Interviewer: The target is an AcrR family transcriptional regulator from Actinomycetes: MTPTPPTDRRVRRTRTLLHTALIELISEKGYDNVTVQDILDRADVGRSTFYLHYPSKDQLLLSGMHHLQAELSARLSADAHSHESSVMAPLRPLFEHAADKRHLYRALLGSRATTVALRSGRRMLSDLLATHLHSRLNIDDRTRLDMMVAFLVNGLIGVLTWWHDTEPDLSAEQMYTSFERLAVEGLRSFESGNPK

The starting minibinder is: DDDDDDDDEEEEEEEEERDEEMREELERDVAGLSREEVLLLMIFVFDFMMDLFRVLSSSGSSSSRAVYRRVYRFLSILDDVLSEKLLRDQ

Computed backbone of the complex, before any changes:
């Protein structure tokens, strides 16, 4: 195990500080109102240091995305087994994200960006769950599978919206566990009893 | 051998076709968004990818990697579409 060189670690840390500052400032006053000076103040980073890394705040945003994508790609390329404890386990991070980023969800809700995110996300989740459930459960009837997927996707969106709007005293883990239980019990009732 | 080679190429072509269809749909969906709405979505995608990275970096079983690969592909395509729109509209 060889540690990352100090220079690389410092560059990575500086970039993380700048990205975090940008995200916080966008949430507070909108991207167009965020200046480089605002970012410097929030990140506690010098102006010359900022411009050594990025020519503009737009490049800061784009670079952060590219770097993160490279990190994710590397981790996803590692060998992975196929065993899963719960068919709903892949949804756990969504509940944790919603809890951690409540202010971003509030800013997104009510704009046309929400409509795009929900339409696109609904389609992605529907395709994902249809494929995932088909491979994991004995559901032969396509109409039943489609109905189950529609129920789960819209139920997920519904409980997350309810959780966000009413703010019950429930943690992300409690929300996930409750949703997972409801989903699994519903899936068991839809499992084919007489496949051909 | 037709079975092995054809299956691998056909599967890759199907994934590329799905990605192209997804990209075209996303391009249509974001076309009418304002710059501020595009940036808000990019921040959302960035935060979602950060959480995915944390999940993949934590210890324990990574039993959901296939699902996370599909989520990553979606987020990556959406990011590309949003980035291109942001830069083009400047």

How does it sit?

Designer: Its second helix lays hydrophobic side chains against target residues including Met65, Leu68, Leu72 and Leu108. Its first and third helices add flanking contacts. All structures and binding effects here are computed estimates, untested by experiment.

Interviewer: Rate the binder edit p.Phe48Leu: helps, hurts, or neutral?

Designer: Helps, by prediction, making this mutant the current lead. Leucine keeps contact with target His97 but loses Leu94. Elsewhere, binder Arg54 gains a salt bridge to target Glu96, so the benefit may be indirect.

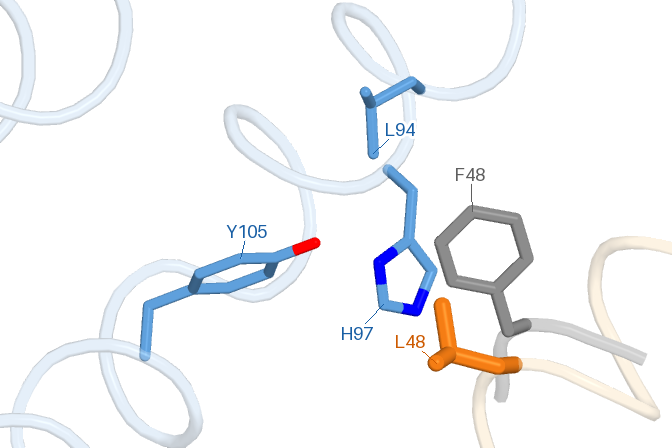
Here p.Phe48Leu appears beside target Leu94, His97 and Tyr105, with the old side chain gray, the new orange and target residues blue. These views use one predicted model apiece and draw its polar contacts as dashes; the text counts only contacts that most of the models share.

Interviewer: Say whether adding p.Leu33Trp, p.Glu37Lys and p.Leu40Ile raises binding.

Designer: It doesn't; it lowers predicted binding. Tryptophan loses leucine's packing against target Arg112 and Val116, lysine forfeits glutamate's salt bridge to that arginine, and isoleucine loses target Ala107. Any of these could contribute.

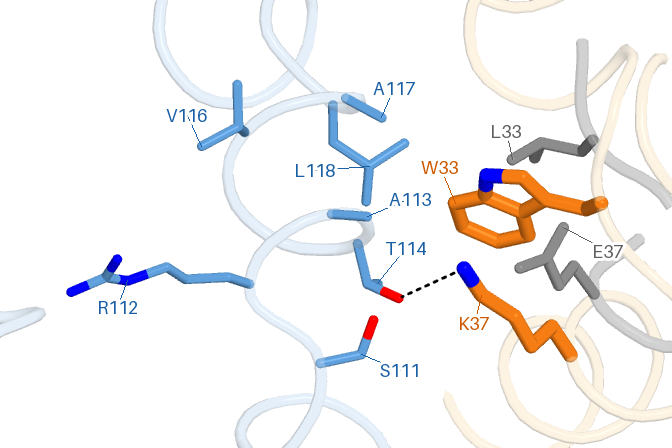
Edits p.Glu37Lys and p.Leu33Trp appear near target Arg112, Ala113, Val116 and Ala117.

Interviewer: What's your best estimate: does p.Asp47Ser strengthen, weaken or preserve binding?

Designer: Strengthens, by this estimate, and it joins the current lead. Serine keeps the hydrogen bond to target His97 while giving up Leu104 contact and the Lys101 salt bridge. Perhaps a small, uncharged group costs less to bury here.

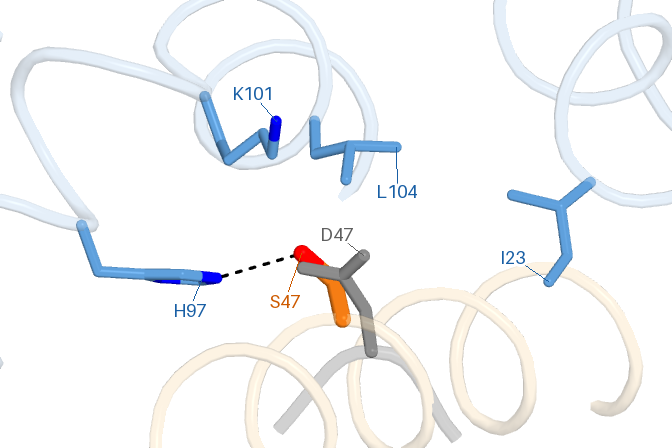
Target Ile23, His97, Lys101 and Leu104 accompany p.Asp47Ser.

Interviewer: True or false: against the current lead, p.Phe46Tyr changes binding very little.

Designer: True, as modelled, so phenylalanine stays. Both rings meet target Ile23, Gly64, Met65 and Leu68. Tyrosine also reaches Leu61, without evident benefit.

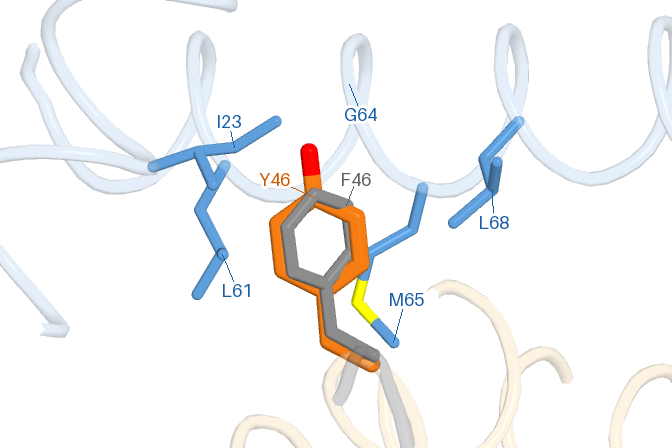
Edit p.Phe46Tyr appears among target Ile23, Leu61, Gly64, Met65 and Leu68.

Interviewer: Would the binder bind better or worse after p.Phe46Ala, p.Ser47Ile and p.Ser64His?

Designer: Far worse, the prediction says. Alanine loses target Gly64 and Leu68, isoleucine trades the hydrogen bond to target His97 for packing, and histidine picks up target Pro90. A cavity left by the ring is plausible, but that edit isn't isolated.

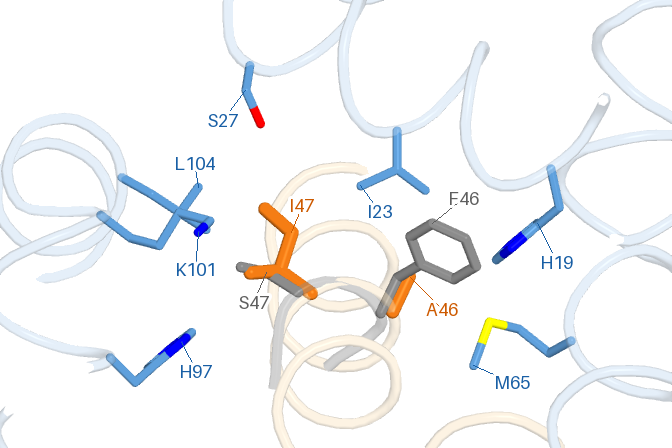
Edits p.Phe46Ala and p.Ser47Ile appear with target Ile23, Met65, His97 and Leu104.

Interviewer: In what direction, if any, would p.Ser63Asn move binding?

Designer: No direction; predicted binding stays put. This loop position only grazes the target, at His83 and Ser85 before, Glu84 and Arg136 after.

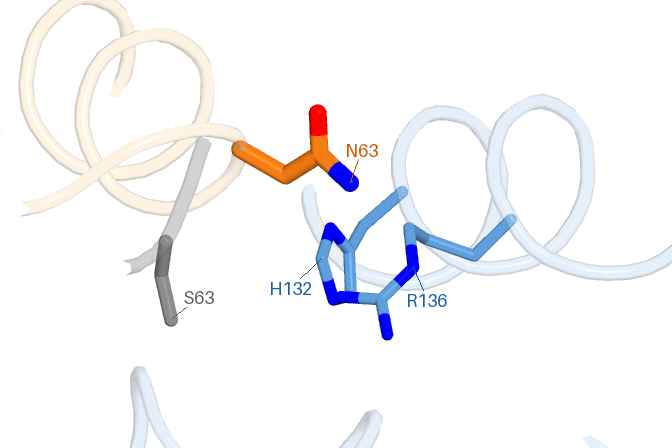
Edit p.Ser63Asn appears near target His132 and Arg136, with the old binder overlaid on the new pose.

Interviewer: Rate p.Val55Ile: helps, hurts, or neutral?

Designer: Neutral, by prediction. Both side chains rest against target Pro93, and the extra carbon finds no new partner.

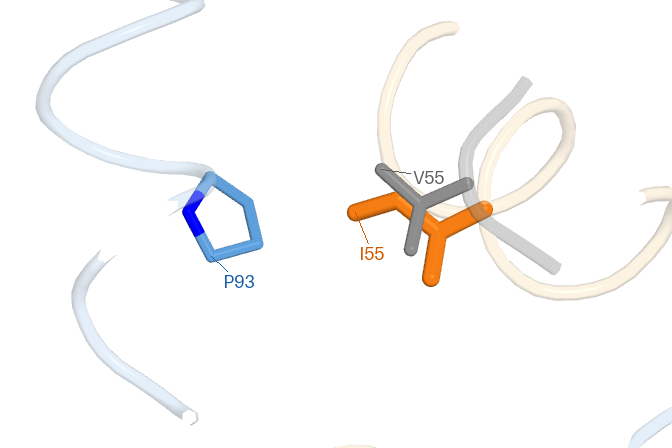
Edit p.Val55Ile appears beside target Pro93.

Interviewer: Say whether combining p.Phe53Met, p.Arg69Leu and p.Leu86His raises binding.

Designer: It doesn't; computed binding is flat. Methionine preserves the ring's contacts with target Leu68, Glu71, Leu72 and Arg75. The new leucine swaps arginine's hydrogen bonds to the target backbone for packing against Leu76, and histidine reaches target Leu62. None is kept.

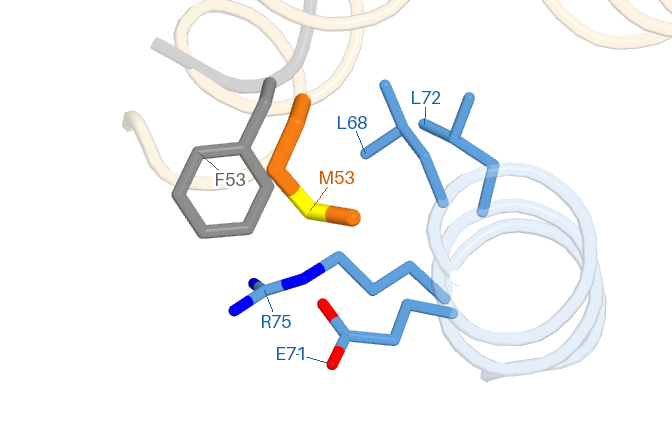
Target Leu68, Glu71, Leu72 and Arg75 accompany p.Phe53Met.

Interviewer: Would you estimate that p.Phe44Val strengthens, weakens or preserves binding?

Designer: Preserves it, by this estimate. Valine keeps target Tyr105 and exchanges Leu108 for Leu104, suggesting this hydrophobic patch doesn't require a ring.

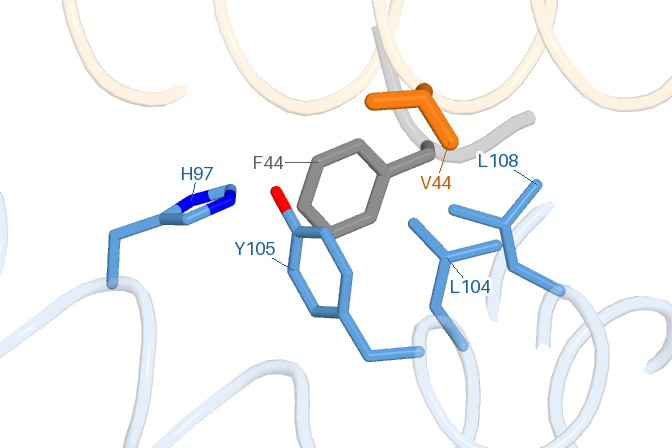
Edit p.Phe44Val appears with target His97, Leu104, Tyr105 and Leu108.

Interviewer: True or false: together, p.Asp29Ser, p.Phe46Gly and p.Ser47Arg change binding very little.

Designer: False; predicted binding deteriorates sharply. This mutant cannot be placed reliably, so its contacts are unknown. The edits remove an acid paired with target Arg119, a well-packed ring and a serine bonded to target His97, but their effects can't be separated.

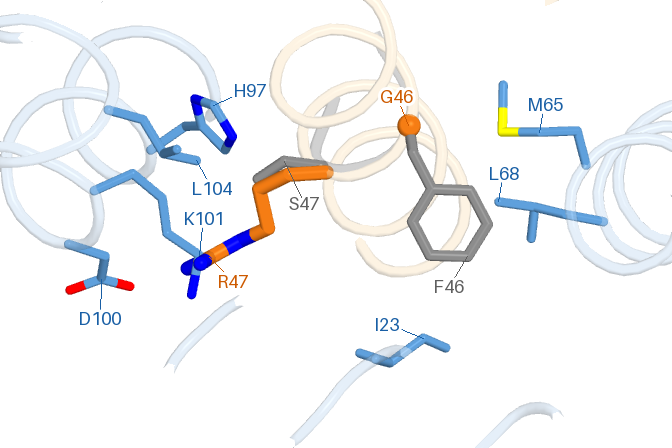
Edits p.Ser47Arg and p.Phe46Gly are overlaid on the earlier pose near target Met65, Leu68, His97 and Lys101.

Interviewer: Would binding be better or worse after p.Met22Phe, p.Leu26Phe and p.Arg70Gln?

Designer: Far better, as modelled, and all three enter the current lead. Binder positions 22 and 26 previously made little contact. Now Phe22 meets target Ser120, Arg123 and Met124, while Phe26 meets target Val116 and Ser120. Glutamine keeps target Leu128 and adds a hydrogen bond to Asp127's backbone. The broad rings plausibly cover unused surface, though no single edit can claim the gain.

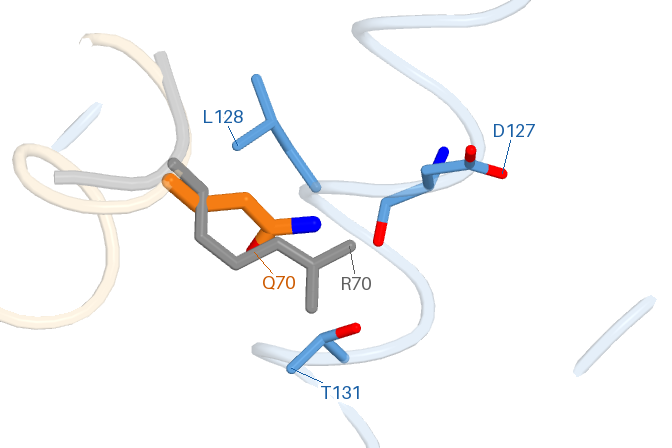
Target Asp127, Leu128 and Thr131 accompany p.Arg70Gln.

Interviewer: In what direction, if any, would p.Leu40Glu move binding?

Designer: Downward, by prediction. Glutamate keeps target Leu108 and gains a hydrogen bond to Ser111, but loses Ala107. That bond probably cannot repay the cost of stripping water from a charge in this nonpolar patch.

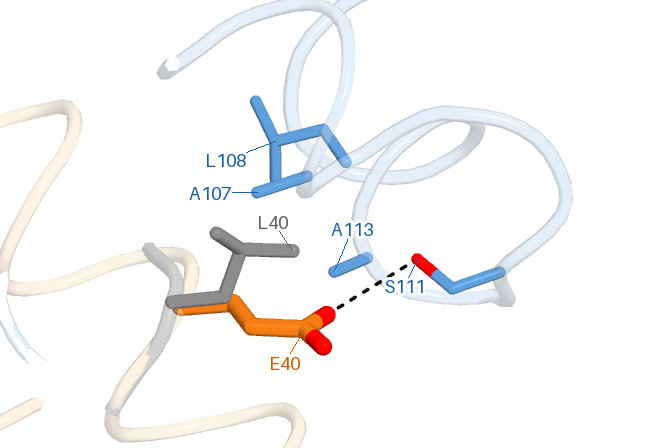
Edit p.Leu40Glu appears beside target Ala107, Leu108 and Ser111.

Interviewer: Rate p.Ser59Gln: helps, hurts, or neutral?

Designer: Neutral, as computed. Neither side chain at this loop position touches the target consistently.

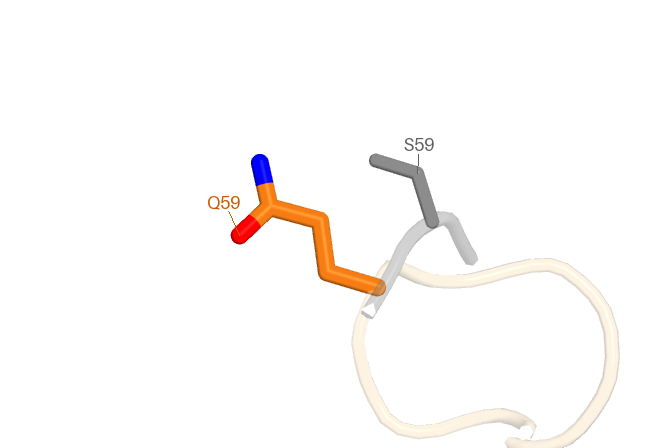
Edit p.Ser59Gln has no target residue close enough to draw.

Interviewer: Say whether p.Asp79Ile raises binding.

Designer: It doesn't; predicted binding is flat. Isoleucine keeps target Met65 but loses the hydrogen bond to Gln69. Binder Ser76 now bonds to that glutamine, possibly compensating.

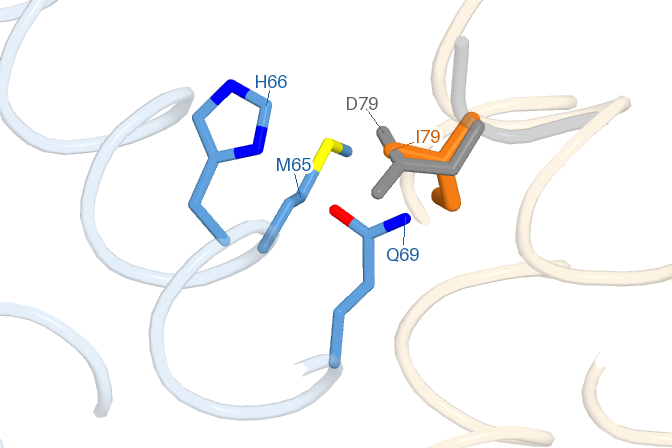
Target Met65, His66 and Gln69 accompany p.Asp79Ile.

Interviewer: Your best estimate for p.Met50Ser, p.Tyr72Phe and p.Asp79Glu together: strengthens, weakens or preserves binding?

Designer: Preserves it, by this estimate. Serine gives up most of methionine's contact with target Ile23 and Leu68. The other two positions lose hydrogen bonds to target Gln69 but retain their packing, which may matter more there.

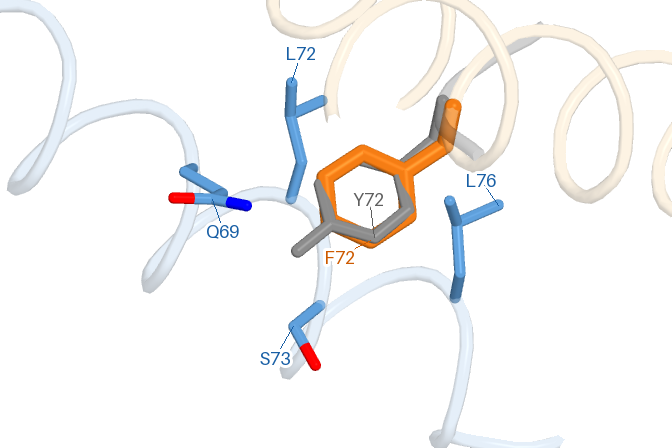
Edit p.Tyr72Phe appears with target Gln69, Leu72, Ser73 and Leu76.

Interviewer: True or false: against the current lead, p.Phe74Leu changes binding very little.

Designer: True, as modelled. Leucine keeps target Met124 and Leu128 but loses Asp127. Binder Leu75 and Leu78 gain contact with that methionine, perhaps making up the difference.

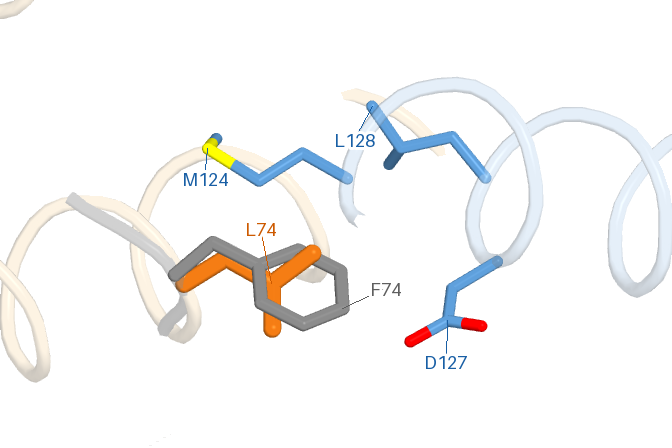
Target Met124, Asp127 and Leu128 accompany p.Phe74Leu.

Interviewer: Would binding be better or worse after p.Glu21Ile, p.Arg35Met and p.Glu36Arg?

Designer: Far worse, by prediction. Isoleucine loses a glancing contact with target Arg123, and methionine loses the salt bridge to target Asp58. Yet the new arginine turns a likely repulsion from target Asp32 into a salt bridge, so the contacts don't fully explain so large a drop.

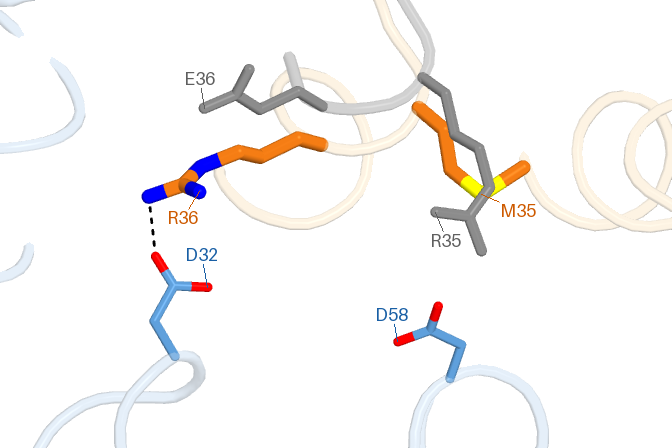
Edits p.Glu36Arg and p.Arg35Met appear near target Asp32 and Asp58.

Interviewer: Which design comes out best overall?

Designer: The one carrying p.Phe48Leu, p.Asp47Ser, p.Met22Phe, p.Leu26Phe and p.Arg70Gln. Its interface is confidently modelled, and its predicted binding is far better than the starting design's.

Its sequence is: DDDDDDDDEEEEEEEEERDEEFREEFERDVAGLSREEVLLLMIFVFSLMMDLFRVLSSSGSSSSRAVYRQVYRFLSILDDVLSEKLLRDQ

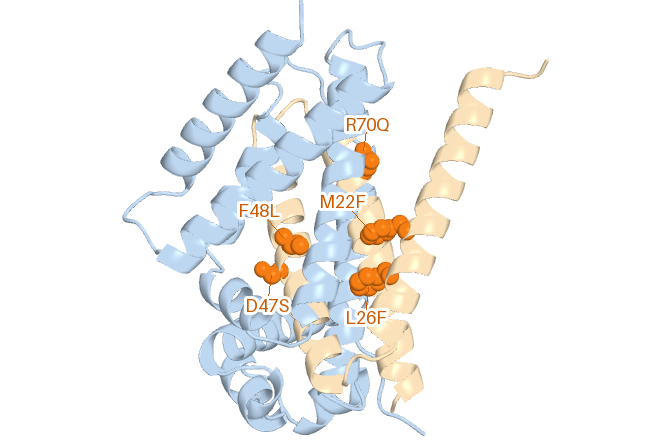
The whole complex shows the target pale blue, the binder pale orange and the changed side chains as orange spheres.

Interviewer: What does this target want from a binder?

Designer: The predictions favor a hydrophobic second helix, with an aromatic ring at binder position 46 against target Met65 and Leu68, and leucine at 40 against target Ala107 and Leu108. Beside target His97, they prefer serine at binder position 47 and leucine at 48. They also favor phenylalanines at 22 and 26 with glutamine at 70, as a set.

Around that core, binder Asp29, Arg35 and Glu37 pair with target Arg119, Asp58 and Arg112, respectively. Binder positions 44, 55 and 74 each tolerate another hydrophobic side chain, while the loop edits at 59 and 63 offer little.

The predictions argue against an acid at binder position 40. They also discourage stripping the ring from 46 or replacing those three charged binder residues, though that evidence comes only from combined edits.